Mutating a minibinder against a Penicillium peptidase M20 protein

The target is a peptidase M20 dimerisation domain-containing protein from Penicillium.

Target sequence: MGYTHYFEVKNPKTSEWQTAWSQLVQDVPKIVEAAGIDISGPSLDEDIVTPLLADTKKGIGLNGVGSDGAHETLLIEPKNWEDLNFCKTERKEYDEVVTCVLLRAFMLAPENFSVSSDGYWDEWNEGKDLYQRLWPQDEIRCPLPDEGEEDEVDMVEE

Starting binder: GESRRERRERREERLLELHFKALANYLLRVAEEYRASSGDEEQREHVRQLLRSVRLQDYTEEELAAFRAYLSRNYSGENVRIIEEVMAMA

Co-folded model of the target and the binder:
């Protein structure tokens, strides 16, 4: 199925999420700059590079660059917040930017932004390191529900 | 309890269903935008490019068959037809 991350905005009309959304839009360019890797805006064709999309009205959109660096565009839209969304990065270099953005959204509004991943938490280390460089005062919380290390009992339903 | 292998298998099943739910939601959104773009060829080409960005060609035949089975279990016949029509556009 490829290496994919999943996310959903809960209760998007609350002031808590609207404040977080505004901040996230401002933070995405900081994340991209700090990563120091080739990032395109929304890339509907891997051969075409577009400007990074980070706008409160239009949303957030980014991808890697070229056939070796691009995969699915990470798209976070202001109006489609109640649906489960995904971004398949296939573990390409831009994955650390995607995970950092998702982690930032969660950290800004943990009650409004849910995250799941094909990866275990220790596979998010590059995104965590990027986050920590930008926000060294924050104590990073794992956004992934009940996964990885110690989920044996809690994952069994029967 | 559950063995380490069984736990990994159950996690993989949950993630597979999560992936299929997200894909179905995306394809239904693409279908809605395509229908709303009637009479606007520029917008329709943009919607076709959005469809390409999900990279349906990267799925194996087994994965697509599993996805269709998932759709049959979880979506109405009308929504299944809509999703399949959008996939055929890719």

All structures and outcomes here come from computer prediction, and none has been measured.

Step 1. Binder Q49 rests against target L44, while binder E45 has no lasting contact. What does E45R/Q49M do?

Prediction: Modelled binding is essentially unchanged, so the starting binder remains the working design. Methionine keeps the contact with target L44, which the arginine only grazes.

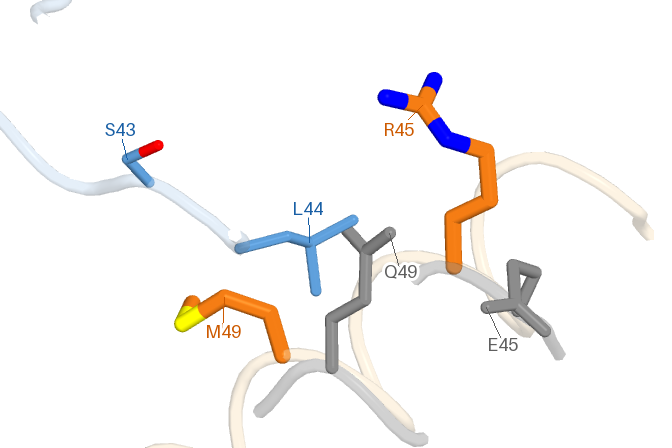
Q49M/E45R near target S43 and L44, with old side chains gray, new ones orange and target residues blue. Here and below, any dashes link polar atoms that lie close in one sampled model; the text counts only contacts that most of the models share.

Step 2. Binder L18 lies against target Y6 and L84, binder L50 brushes target L44, and binder R55 hydrogen-bonds to target H71. How does L18A/L50N/R55N fare?

Prediction: The predicted effect is negative, and the mutations are dropped. Alanine hardly reaches target Y6 and L84, and the hydrogen bond disappears. Either loss could be responsible.

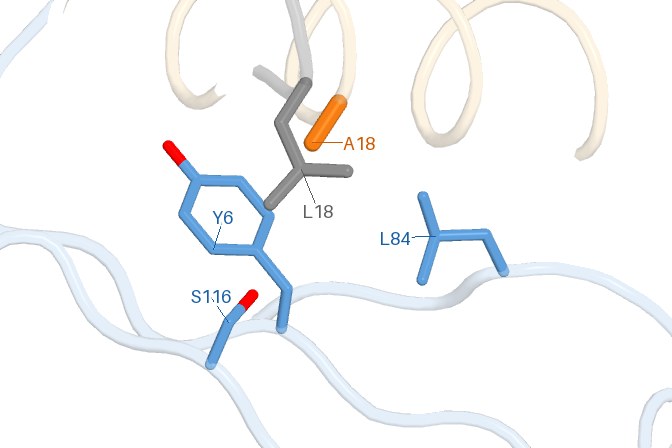
L18A beside target Y6, L84 and S116.

Step 3. Binder E2 has no steady partner, L18 touches target Y6 and L84, and binder Y26 skims target F86. What follows from E2D/L18V/Y26L?

Prediction: Predicted binding is much weaker, and the working design stands. Binder L26 settles against target F86, but binder V54 loses that ring and V18 loses target L84. Valine may be too short to span this patch.

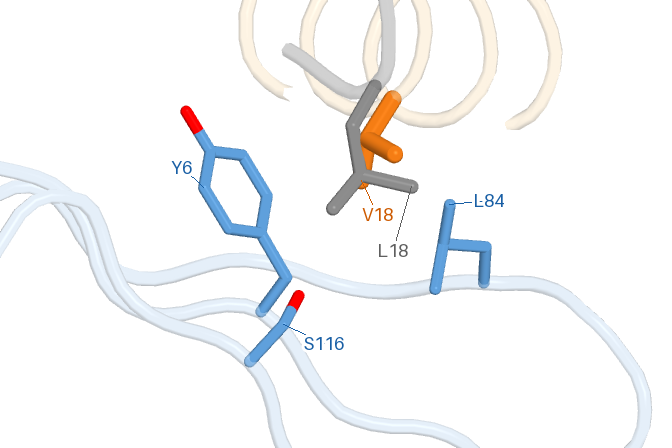
L18V with target Y6, L84 and S116.

Step 4. Binder L16 and Y59 both touch target M1, and binder K21 lies along target L84. What is the effect of L16Q/K21R/Y59Q?

Prediction: It is strongly negative, so the set is discarded. Arginine preserves the contact with target L84, but neither glutamine holds target M1, and binder H19 and L23 lose target F86. Polar amides are probably poor partners for a greasy methionine.

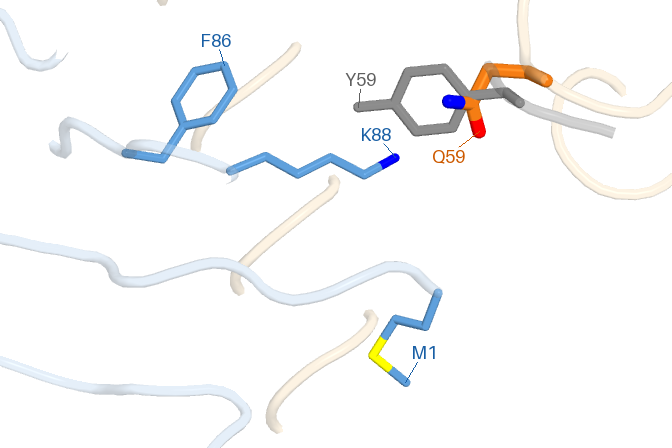
Y59Q near target M1, F86 and K88.

Step 5. Binder Q49 touches target L44, binder R55 hydrogen-bonds to target H71, and binder D58 grazes target H71 and K88. How does Q49Y/R55L/D58T compare with the working design?

Prediction: Binding is expected to be weaker, and nothing is kept. Binder T58 gains backbone hydrogen bonds with target H71 and K88, but binder L55 finds no partner, and contacts with target L84 and F86 are lost elsewhere. The losses seem to outweigh the gains.

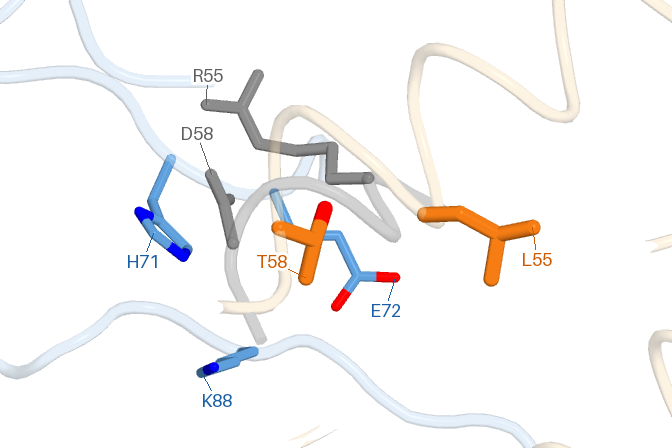
D58T/R55L near target H71, E72 and K88, with the old binder overlaid on the new pose.

Step 6. Binder E63 touches target M1 and hydrogen-bonds to its backbone, while binder E2 is unengaged. What comes of E2M/E63S?

Prediction: The pair weakens predicted binding and is set aside. Serine still touches target M1 but lacks the hydrogen bond, plausibly because it is shorter. Binder M2 makes no lasting contact.

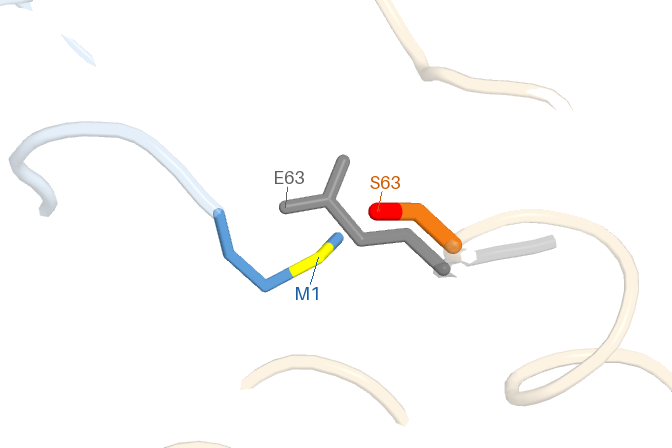
E63S next to target M1.

Step 7. Binder L23 sits against target F86, whereas binder E2 and R10 have no steady partners. What happens with E2Q/R10K/L23A?

Prediction: A large negative effect leaves the working design as it is. Binder Q2 and K10 remain unengaged, and A23 scarcely reaches target F86. Lost hydrophobic contact with that ring is the likeliest cause.

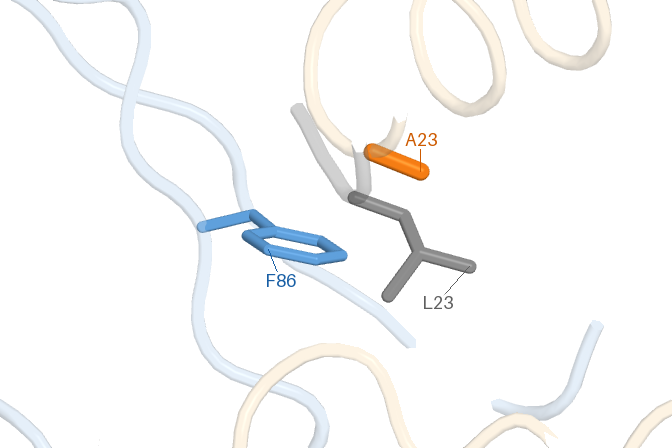
L23A facing target F86.

Step 8. Binder H19 nestles among target M1, T4, Y6 and F86, hydrogen-bonding to the tyrosine. Binder R7 and R8 brush target E152 and Y120, respectively. What does R7Y/R8K/H19W do?

Prediction: Predicted binding is far weaker, and the set is rejected. The binder cannot be placed reliably, so its new contacts are unknown. Tryptophan may be too bulky for the histidine's site.

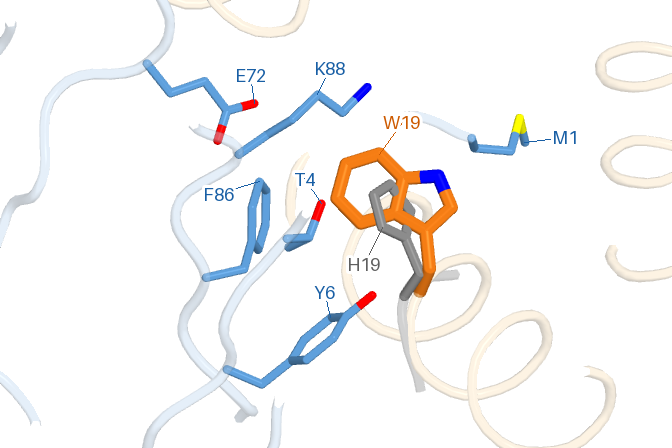
H19W among target M1, T4, Y6, E72, F86 and K88.

Step 9. Binder L15 lightly contacts target Y6, S117 and D118, and binder L23 leans on target F86. How does L15V/L23D turn out?

Prediction: The predicted effect is sharply negative, and neither mutation stays. Valine meets target D118 and aspartate forms a salt bridge with target K88, but binder positions 19 and 23 lose target F86. The charge pair apparently cannot replace that packing.

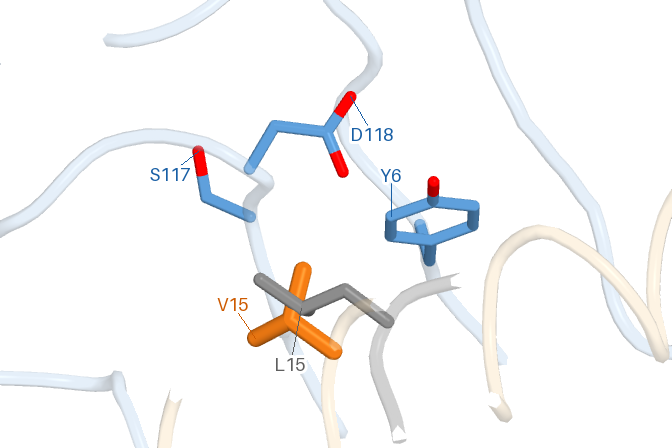
L15V beside target Y6, S117 and D118.

Step 10. Binder R11 hydrogen-bonds to the backbone of target D118 and G119 and lies against target Y120. Binder R7 grazes target E152, and binder Y59 touches target M1. What results from R7H/R11K/Y59E?

Prediction: Computed binding is much weaker, so these are dropped too. No dependable arrangement of the complex emerges. Lysine may fail to reproduce arginine's spread of hydrogen bonds, though losing the tyrosine ring could matter as much.

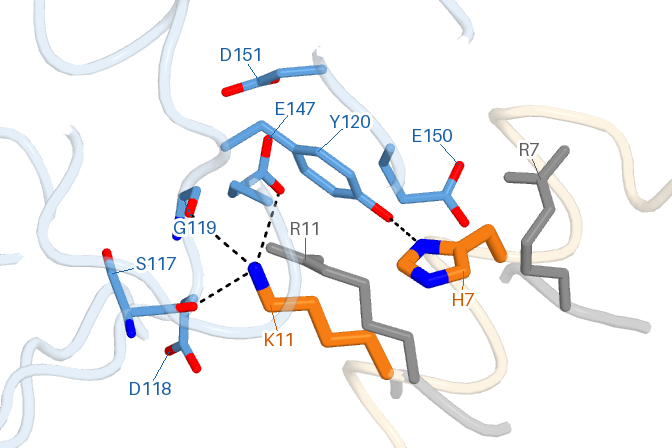
R11K/R7H near target S117, D118, G119, Y120, E147, E150 and D151.

Step 11. Binder R7 skims target E152, binder L23 contacts target F86, and binder E63 hydrogen-bonds to target M1. What about R7H/L23F/E63W?

Prediction: The effect is heavily negative, and the working design is retained. Histidine reaches target M155 and phenylalanine still meets target F86, but binder positions 16, 19 and 63 all lose target M1. The larger rings may disturb the fit around it.

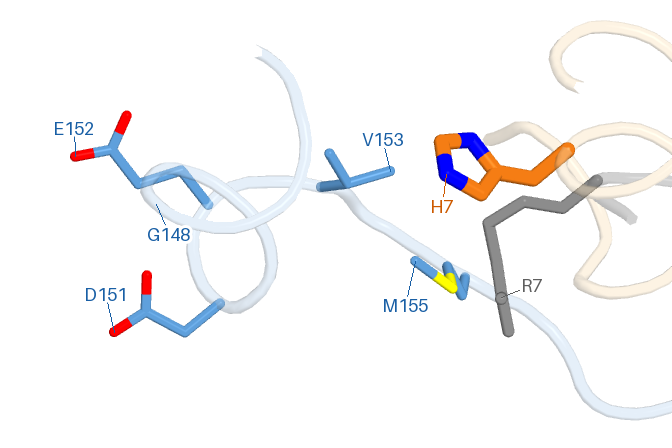
R7H near target G148, D151, E152, V153 and M155.

Step 12. Binder L15 sits loosely by target Y6, S117 and D118. Binder Q49 touches target L44, which binder H46 just reaches. What does L15F/H46L/Q49E bring?

Prediction: Far weaker predicted binding rules the set out. The binder's placement is too uncertain for contacts to explain why, although crowding by phenylalanine is one possibility.

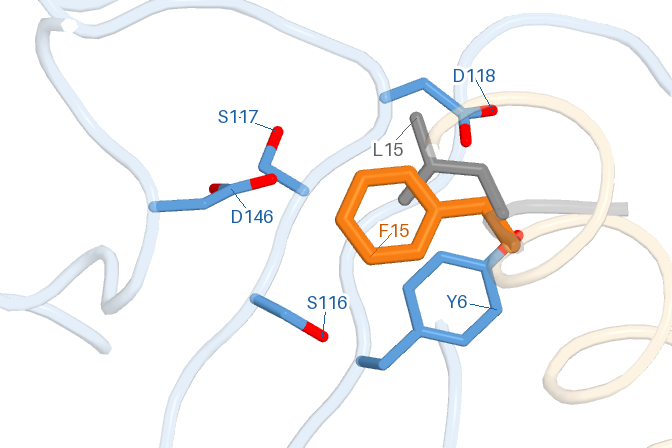
L15F with target Y6, S116, S117, D118 and D146.

Step 13. Binder K21 touches target L84, binder Y59 touches target M1, and binder E45 is free. How does K21R/E45R/Y59R perform?

Prediction: The predicted effect is negative, and the mutations are not adopted. Binder R59 gives up target M1 and lies near the positive charge of target K88, while binder H19 and L23 lose target F86. Repulsion and lost packing probably both contribute.

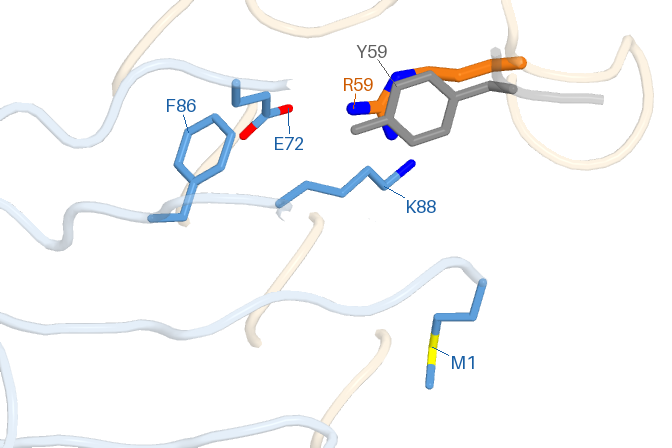
Y59R near target M1, E72, F86 and K88.

Step 14. Binder L18 contacts target Y6 and L84, binder Q49 meets target L44, and binder V54 meets target F86. What follows from L18M/Q49M/V54I?

Prediction: Predicted binding is stronger, and this becomes the working design. Binder M18 adds target S116, binder M49 shifts to target P42, and binder I54 keeps target F86, though binder H19 loses it. Binder R52 now engages target L44 and E46. Methionine's reach at position 18 may help, but no mutation is isolated, and Q49M brought no evident gain in step 1.

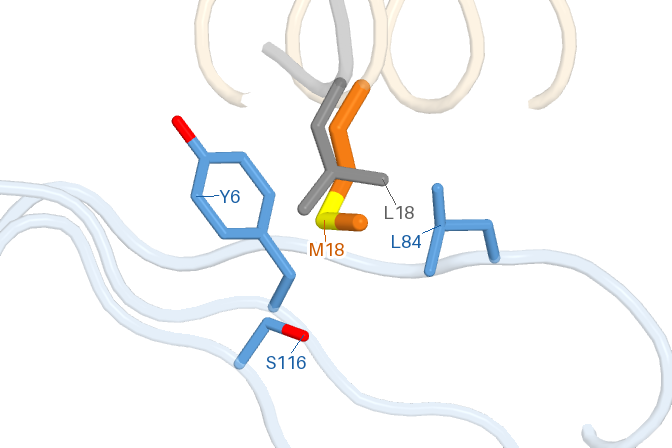
L18M beside target Y6, L84 and S116.

Step 15. Binder L15 now rests on target Y6, binder M18 spans target Y6, L84 and S116, and binder L50 brushes target L75 and E77. What does L15I/M18L/L50Q do?

Prediction: Modelled binding is weaker, so the step 14 design stays. Isoleucine adds target D118, but the restored leucine misses target S116, glutamine has no partner, and binder R52 loses target L44 and E46. This fits a preference for methionine at position 18 without proving it.

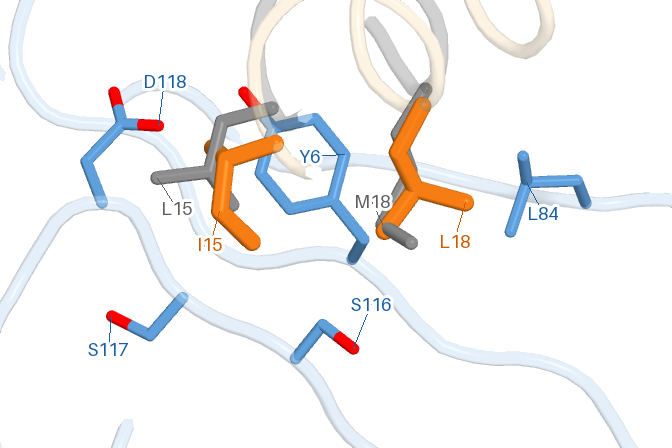
M18L/L15I with target Y6, L84, S116, S117 and D118.

Step 16. Binder L15 touches target Y6, and binder S37 makes no lasting contact. How does L15M/S37A fare?

Prediction: The predicted effect is positive, and both mutations join the working design. Binder M15 reaches target S117 as well as Y6, and binder I54 and R55 gain target E72. Binder M18 loses target L84, and binder R52 loses its salt bridge. A flexible, unbranched chain may suit position 15 better than valine, isoleucine or phenylalanine, though alanine could also help by stabilizing its helix.

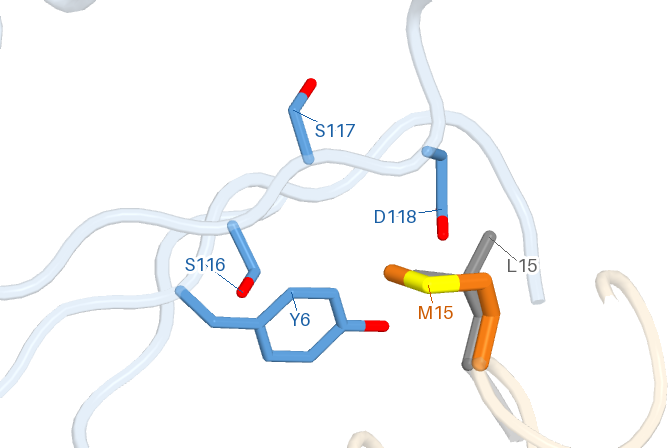
L15M beside target Y6, S116, S117 and D118.

Step 17. Binder R44 has no steady partner, and E45 grazes target L44. What is the effect of R44A/E45R?

Prediction: It is about neutral, and the working design is unchanged. Alanine is unengaged and arginine only skims target L44, which suggests that both positions are peripheral.

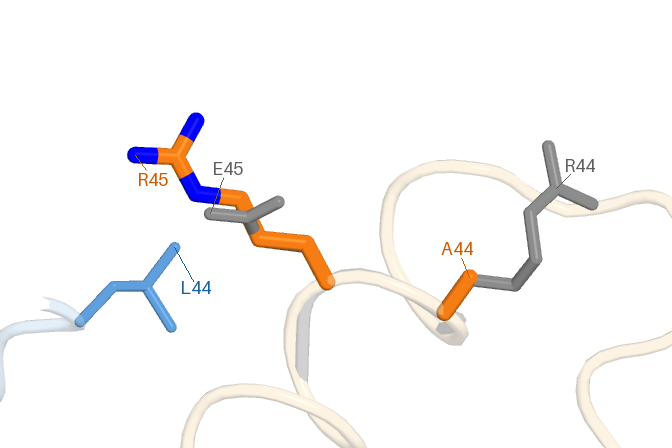
E45R/R44A near target L44.

The best design comes from step 16 and carries L15M/L18M/S37A/Q49M/V54I. Its interface is confidently modelled, and its predicted binding is much stronger than that of the starting binder.

Final sequence: GESRRERRERREERMLEMHFKALANYLLRVAEEYRAASGDEEQREHVRMLLRSIRLQDYTEEELAAFRAYLSRNYSGENVRIIEEVMAMA

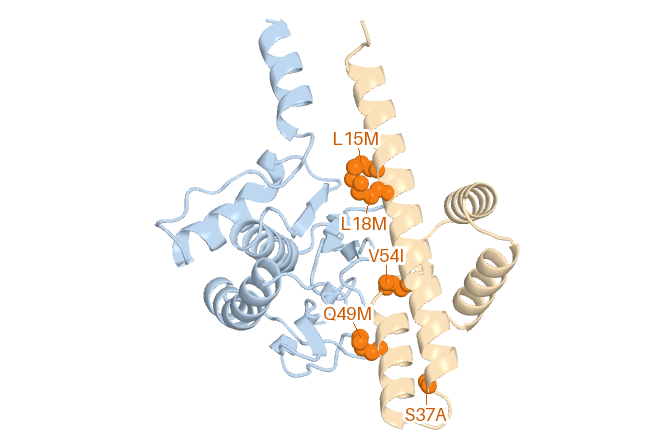
The final complex, with the target pale blue, the binder pale orange and the mutated side chains as orange spheres.

The predictions favor a largely hydrophobic face on the binder's first helix, with the caution that every step changed several residues together. They favor methionines at binder positions 15 and 18, reaching target Y6, S116 and S117, and a medium-sized nonpolar residue such as leucine at binder position 23 against target F86. Binder I54 also meets that ring, binder M49 covers target P42 and L75, and binder L16, F20 and Y59 surround target M1. The polar residues that appear worth keeping are binder R11 at the backbone of target S117 to G119, binder H19 at target Y6, binder R55 at target E46, H71 and E72, and binder E63 at target M1.

On the binder, the predictions disfavor short side chains at 18 and 23, a charge at 23, bulkier rings at 15, 19, 23 and 63, and glutamine or a charged residue in place of Y59. Positions 44 and 45 seem to tolerate change.